User: The target is a dinitrogenase iron-molybdenum cofactor biosynthesis domain-containing protein from Amphritea: MKIAVASRDGVTVAEHVGKCKNWIVFQVDTTGASPLAEPHLKMLELITLPKALVFHHYKNDAPHPLASCVALIGASAGEGFVSKTALLGIEAVMTDESDPAQAVRDYLNHQALPIESHLLGDLNTNDGGFFSSEH

The starting nanobody is: QVQLVESGGGSVQAGGSLRLSCAASGYTSSIIAMAWFRQAPGKGDERVAVISEVFDYINYADSVKGRFTISQDNAKNTVYLQMNSLKPEDTALYYCASRVFDPYDDGSLNWGQGTQVTVSS

Modelled complex:
């Protein structure tokens, strides 16, 4: 599965992700791993969005380069970003973690927890705050 | 495995200059981004400067803007921090971080051990 992280500088997770053009796409492989094994994470690609496809400007009227992702991670977002990603069937995730790769691991580790241990199984959480605050 | 080695730290009087280097080695295909951080005694980490040629992005902390310049030499997998007009407040452990694109890497930031910069008044 693919998970992307907004990163203006390629080092840290970006705030105000709806205005961010630069994204790091991670490939996550859980195939063949035991339920307790750590997922294999690798950087798949780097995407710089054209202006019209930056989510602040995006009108949900064309294919999106990030549409194959299951989640998009950032430090903060407005309601427009959350609604546009929801229309694509993508979870908007907010994190306090500054490292993009660690933010992906934190998200995956939270998803792997039993539901009674605050794994927030609602993948439609708009602000992603529950997942980021639980890391 | 990517390794980062900082060099160029030392002691200098206020108003002086130093040039830090951060050399990346190991099995890498390209550098996505490199950054300098510093930690002063009793303070948290501060991101001082960052460069990403892939993302066409350079930025500096307000405290160093106009005095410090980050640059990158892709042929040597090295980033430099030219520090001019140094102040006692710039005294810190300076360390670099990098993100590299490597199909055998999990995309984690790589961290150096740091080089001490001491600026005396």
């Amino acid at each position: 599965m693919k998970i992307a992280v907004a990163s203006r500088d390629g080092v840290t997770v970006a705030e105000h992700v709806g205005k961010c053009k630069n994204w790091i796409v991670f490939q996550v492989d859980t195939t063949g791993a035991s339920p307790l094994a750590e997922p294999h994470l690798k950087m798949l690609e780097l995407i710089t969005l054209p202006k019209a496809l930056v989510f602040h400007h995006y009108k949900n009227d064309a294919p999106h380069p990030l549409a194959s992702c299951v989640a998009l991670i950032g430090a903060s977002a407005g309601e427009g970003f959350v609604s546009k990603t929801a229309l694509l069937g993508i979870e908007a995730v907010m994190t306090d973690e500054s490292d993009p790769a660690q933010a992906v691991r934190d998200y995956l580790n939270h998803q792997a927890l039993p539901i009674e241990s605050h794994l927030l199984g609602d993948l439609n959480t708009n602000d992603g705050g529950f997942f980021s605050s639980e890391h | 495995q990517v390794q980062l080695v900082e060099s160029g730290g030392g002691s200098v009087q206020a108003g002086g200059s130093l040039r830090l280097s951060c050399a990346a080695s190991g099995y890498t295909s390209s550098i996505i981004a490199m950054a300098w951080f510093r930690q002063a005694p009793g303070k948290g980490d501060e991101r001082v400067a960052v460069i990403s040629e892939v993302f066409d992005y350079i930025n500096y902390a307000d405290s160093v803007k106009g005095r410090f310049t980050i640059s990158q030499d892709n042929a040597k997998n090295t980033v430099y921090l030219q520090m001019n007009s140094l102040k006692p407040e710039d005294t810190a452990l300076y360390y670099c971080a990098s993100r590299v694109f490597d199909p055998y890497d999990d995309g984690s930031l790589n961290w150096g051990q740091g080089t001490q910069v001491t600026v005396s008044s």

Where do they meet?

Model: The site spans the target's loop from S7 to T12, strand residues including I24 and H40 to T48, and a patch around D99 and helical R105. Numbering is sequential along each chain and follows no antibody scheme. All structures and binding effects here are computed, not measured, however plausible they seem.

User: What does I to V at position 32 do?

Model: It is predicted to boost binding and becomes the running best. This CDR1 residue rests against target M43 and L46 before and after, so a smaller branched side chain apparently suffices. The contacts don't explain the gain.

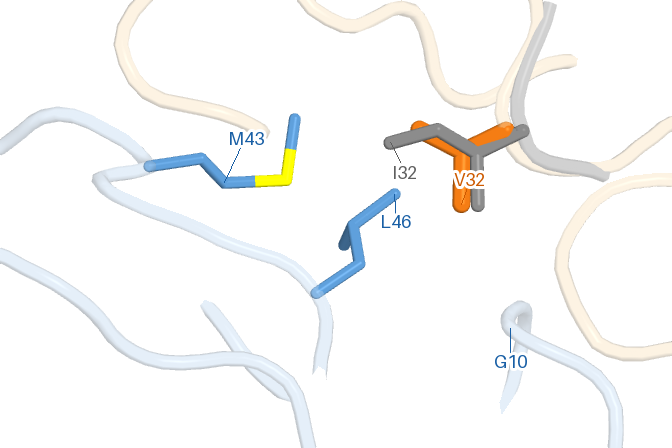
I to V at position 32, with the old side chain gray, the new one orange, and target G10, M43 and L46 blue. These views use one predicted model apiece and draw its polar contacts as dashes; the text follows the consensus of the predictions, so the two can differ.

User: And M to N at position 34 with F to V at position 101?

Model: Predicted affinity is higher, and both changes carry forward. Position 34 in CDR1 has no stable target contact either way. In CDR3, the smaller V101 keeps target M43 and L46 but loses L44, while binder V32 picks up target G10. Neither change can be credited alone.

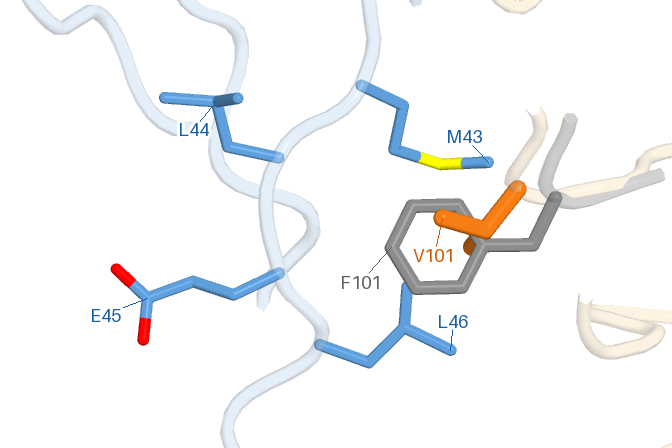
F to V at position 101, beside target M43 to L46.

User: What about V to F at position 101 with S to P at position 108?

Model: This step ranks better and becomes the running best. The restored ring spans target M43 to L46, and binder D105 gains a backbone hydrogen bond with target M43. Proline gives up serine's hydrogen bond to target R105 but may stiffen CDR3. Either packing or rigidity could be responsible.

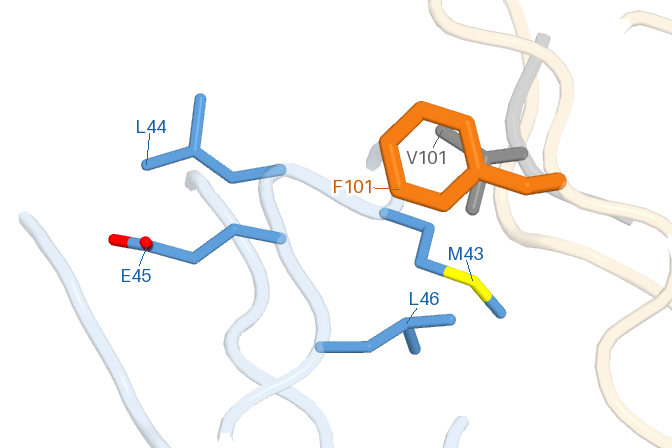
V to F at position 101, beside target M43 to L46.

User: How does Y to I at position 104 fare?

Model: Predicted affinity is about the same, so the running best stays. Both side chains only graze target H40 and K42, suggesting that this CDR3 position contributes little.

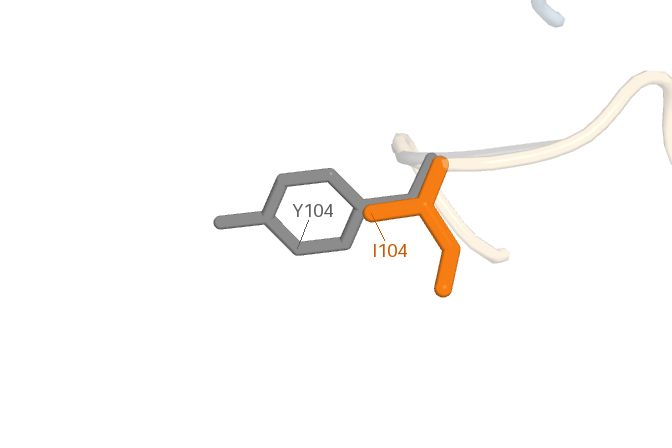
Y to I at position 104, with no target residue near enough to draw.

User: And A to G at position 33 with Y to I at position 104?

Model: The pair is computed to be unfavorable. A33 in CDR1 sits against target G10, whereas glycine, lacking the methyl group, hardly reaches that loop. I104 stays peripheral and is neutral alone, which points to the glycine.

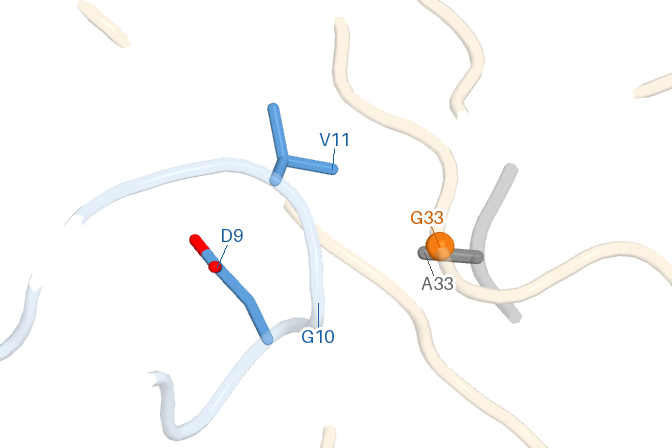
A to G at position 33, near target D9, G10 and V11.

User: What follows from V to I at position 54?

Model: The predicted effect is neutral, and the change is not kept. Either CDR2 side chain leans on target L46, and the extra carbon finds no new partner.

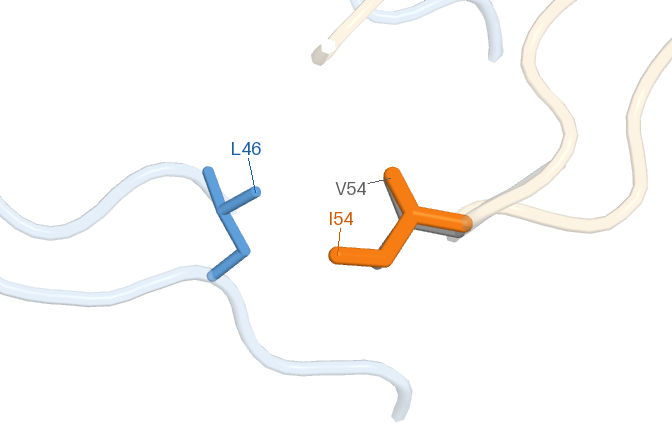
V to I at position 54, beside target L46.

User: What about V to A at position 50 with D to V at position 106?

Model: It ranks about level with the running best, which stays. Position 50 in CDR2 still touches target D9. In CDR3, V106 trades the salt bridge to target R105 for wider packing over target F26 and L41 to M43, plus backbone hydrogen bonds. Gains and losses may cancel.

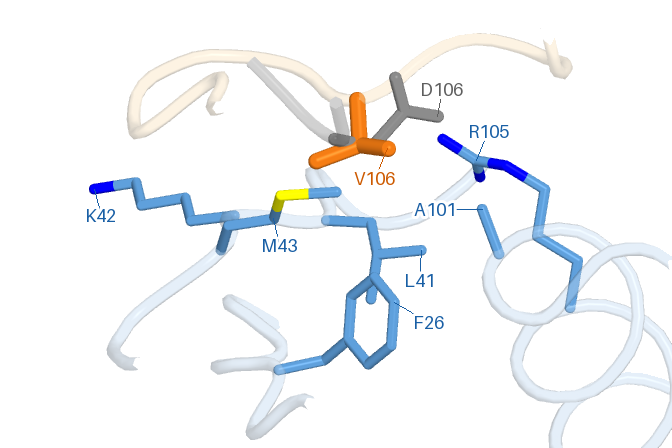
D to V at position 106, among target F26, L41, M43 and R105.

User: And F to L at position 101 with G to L at position 107?

Model: Predicted affinity is far lower, and the nanobody cannot be placed reliably. The step removes the ring lying along target M43 to L46 and adds bulk where binder G107 skims target M43. Since valine is tolerated at position 101, crowding or lost flexibility at 107 is plausible, but unproven.

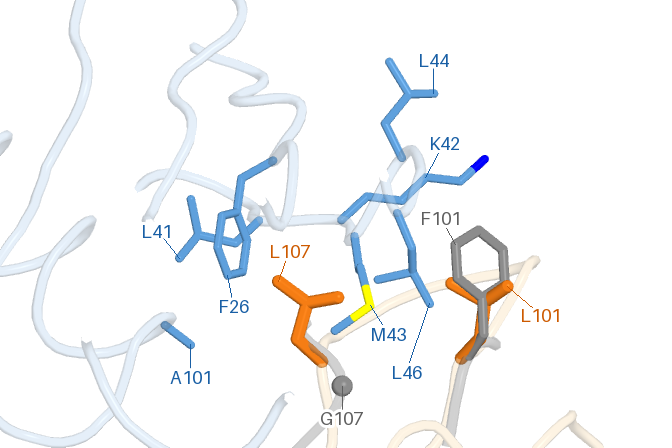
F to L at position 101 and G to L at position 107, near target F26, M43 and L46.

User: What does V to A at position 50 do alone?

Model: It is predicted to diminish binding. Valine sits against target D9, which the shorter alanine scarcely reaches here. This suggests that V106 offsets a cost in the earlier pairing.

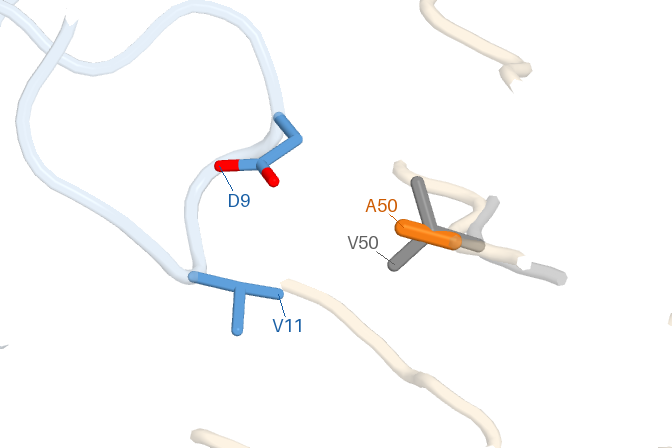
V to A at position 50, near target D9 and V11.

User: How about F to W at position 101 with P to E at position 103?

Model: The predicted effect is strongly negative. W101 touches target M43 and hydrogen bonds to its backbone, but loses target L44 to L46. Position 103 stays at the fringe of target K42 and M43. The larger ring may fit poorly, or losing proline may loosen CDR3.

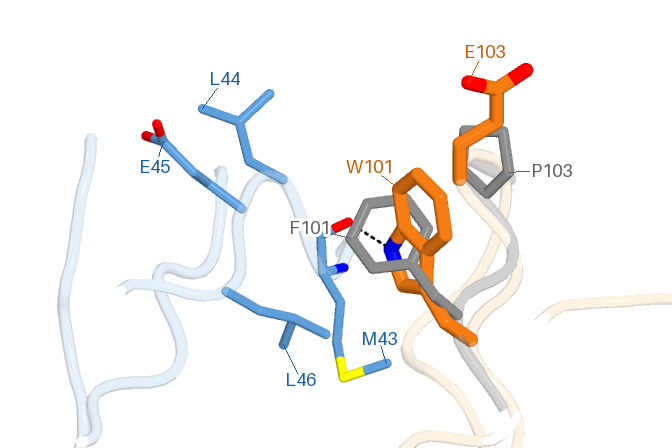
F to W at position 101 and P to E at position 103, beside target M43 to L46.

User: And Y to K at position 57 with R to M at position 99?

Model: This ranks far worse, with no trustworthy binding geometry. In the running best, Y57 in CDR2 lies against target R8 and D9, while R99 in CDR3 hydrogen bonds to the backbone of target G10 and V11 and pairs with target D99. Methionine cannot replace those polar links, and lysine may be repelled by target R8.

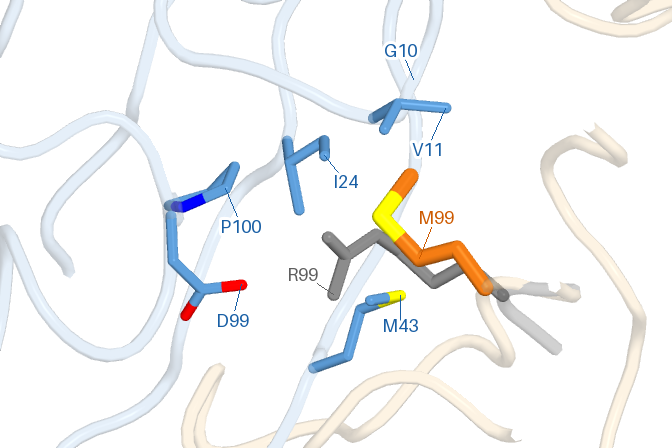
R to M at position 99, laid onto the earlier pose near target G10, V11 and D99.

User: What about R to Q at position 99 with Y to F at position 104?

Model: The pair is computed to be highly unfavorable, and its placement is uncertain. Glutamine can hydrogen bond but lacks arginine's reach and the charge to pair with target D99. Because position 104 tolerates isoleucine, losing binder R99 is the likelier cause.

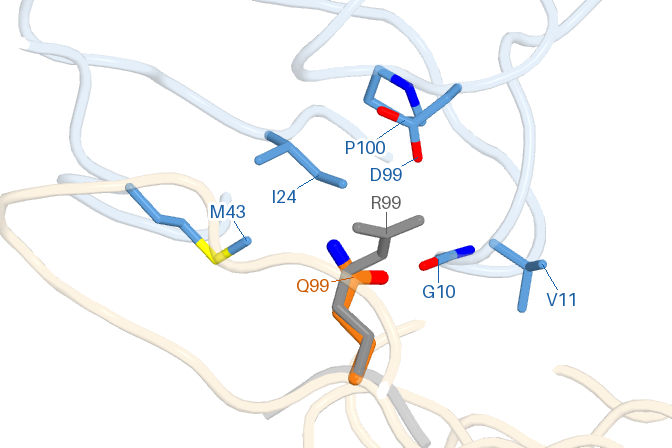
R to Q at position 99, laid onto the earlier pose near target G10, V11 and D99.

User: And S to N at position 52 with Y to W at position 57?

Model: They are predicted to diminish binding sharply, leaving no dependable structure. Binder S52 brushes target D9, and binder Y57 covers target R8 and D9. Enlarging both may crowd CDR2 against that loop, though their effects can't be separated.

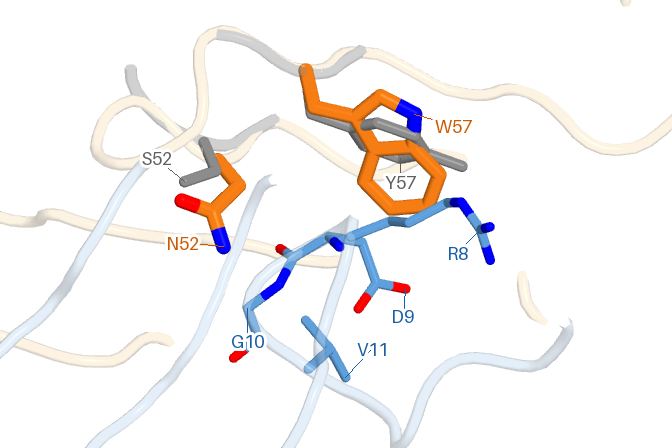
S to N at position 52 and Y to W at position 57, laid onto the earlier pose beside target R8 to V11.

User: What does A to G at position 33 do alone?

Model: Predicted affinity is lower. Packing against target G10 again fades, and new contacts elsewhere, such as binder A35 with target V11, apparently don't compensate. The methyl group probably fills space or steadies CDR1.

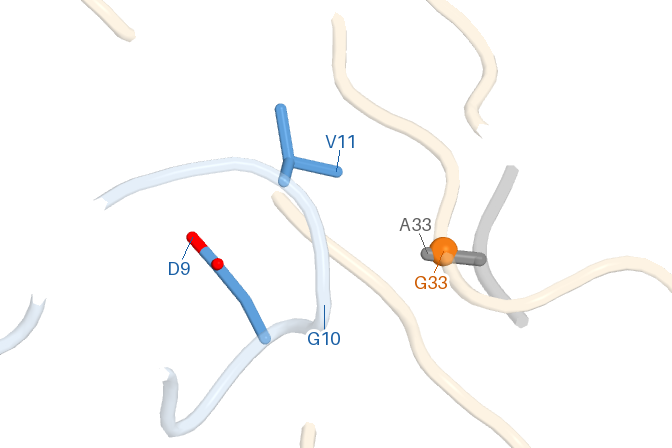
A to G at position 33, beside target D9, G10 and V11.

User: How about D to W at position 102 with D to L at position 106?

Model: The step ranks much worse, and no clear complex emerges. Binder D102 only skims target M43, while D106 forms the salt bridge to target R105. Valine at 106 sheds that bridge without an evident penalty, so added bulk or altered CDR3 shape seems a better explanation.

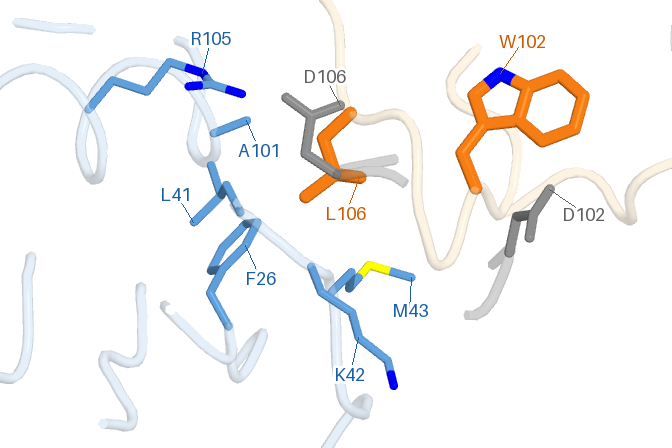
D to W at position 102 and D to L at position 106, near target L41, M43 and R105.

User: And D to V at position 106 with L to G at position 109?

Model: The predicted effect is large and negative. V106 makes the same contacts as in its earlier pairing, but G109 loses leucine's hold on target V11, and binder R99 loses its hydrogen bonds to target G10 and V11. L109 may help position CDR3, though its change is not isolated.

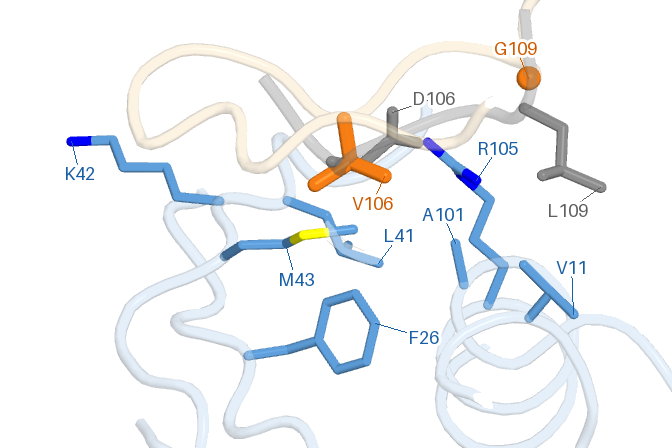
D to V at position 106 and L to G at position 109, near target V11, L41 and R105.

User: Which design ranks best overall?

Model: The one from the third step, with far higher predicted affinity than the start and a confidently modelled interface. It carries I to V at position 32, M to N at position 34 and S to P at position 108. N34 and P108 make no lasting target contact, so any benefit from them is probably indirect.

Its sequence is: QVQLVESGGGSVQAGGSLRLSCAASGYTSSIVANAWFRQAPGKGDERVAVISEVFDYINYADSVKGRFTISQDNAKNTVYLQMNSLKPEDTALYYCASRVFDPYDDGPLNWGQGTQVTVSS

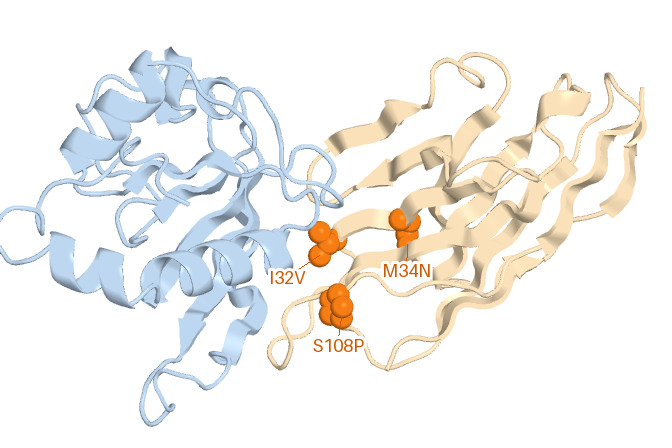
The final complex, with the target pale blue, the binder pale orange and side chains that differ from the start as orange spheres.

User: What does this target want from a binder?

Model: The predictions favor a long, positive R99 linking the target's loop backbone to target D99. Around that loop they favor close packing from binder A33, V50, Y57 and L109, with framework R47 pairing with target D9. Along the target's strands they favor hydrophobic side chains: valine at 32, valine or isoleucine at 54, and aromatic F55 and F101, although F55, like R47, is never varied.

Binder position 104 accepts tyrosine or isoleucine, and 106 appears to accept aspartate or valine. The predictions argue against trimming A33 or V50 and, on the evidence of paired changes only, against removing the charge at 99, stripping the side chain at 109, or adding bulk at 52, 57, 101, 102 and 107.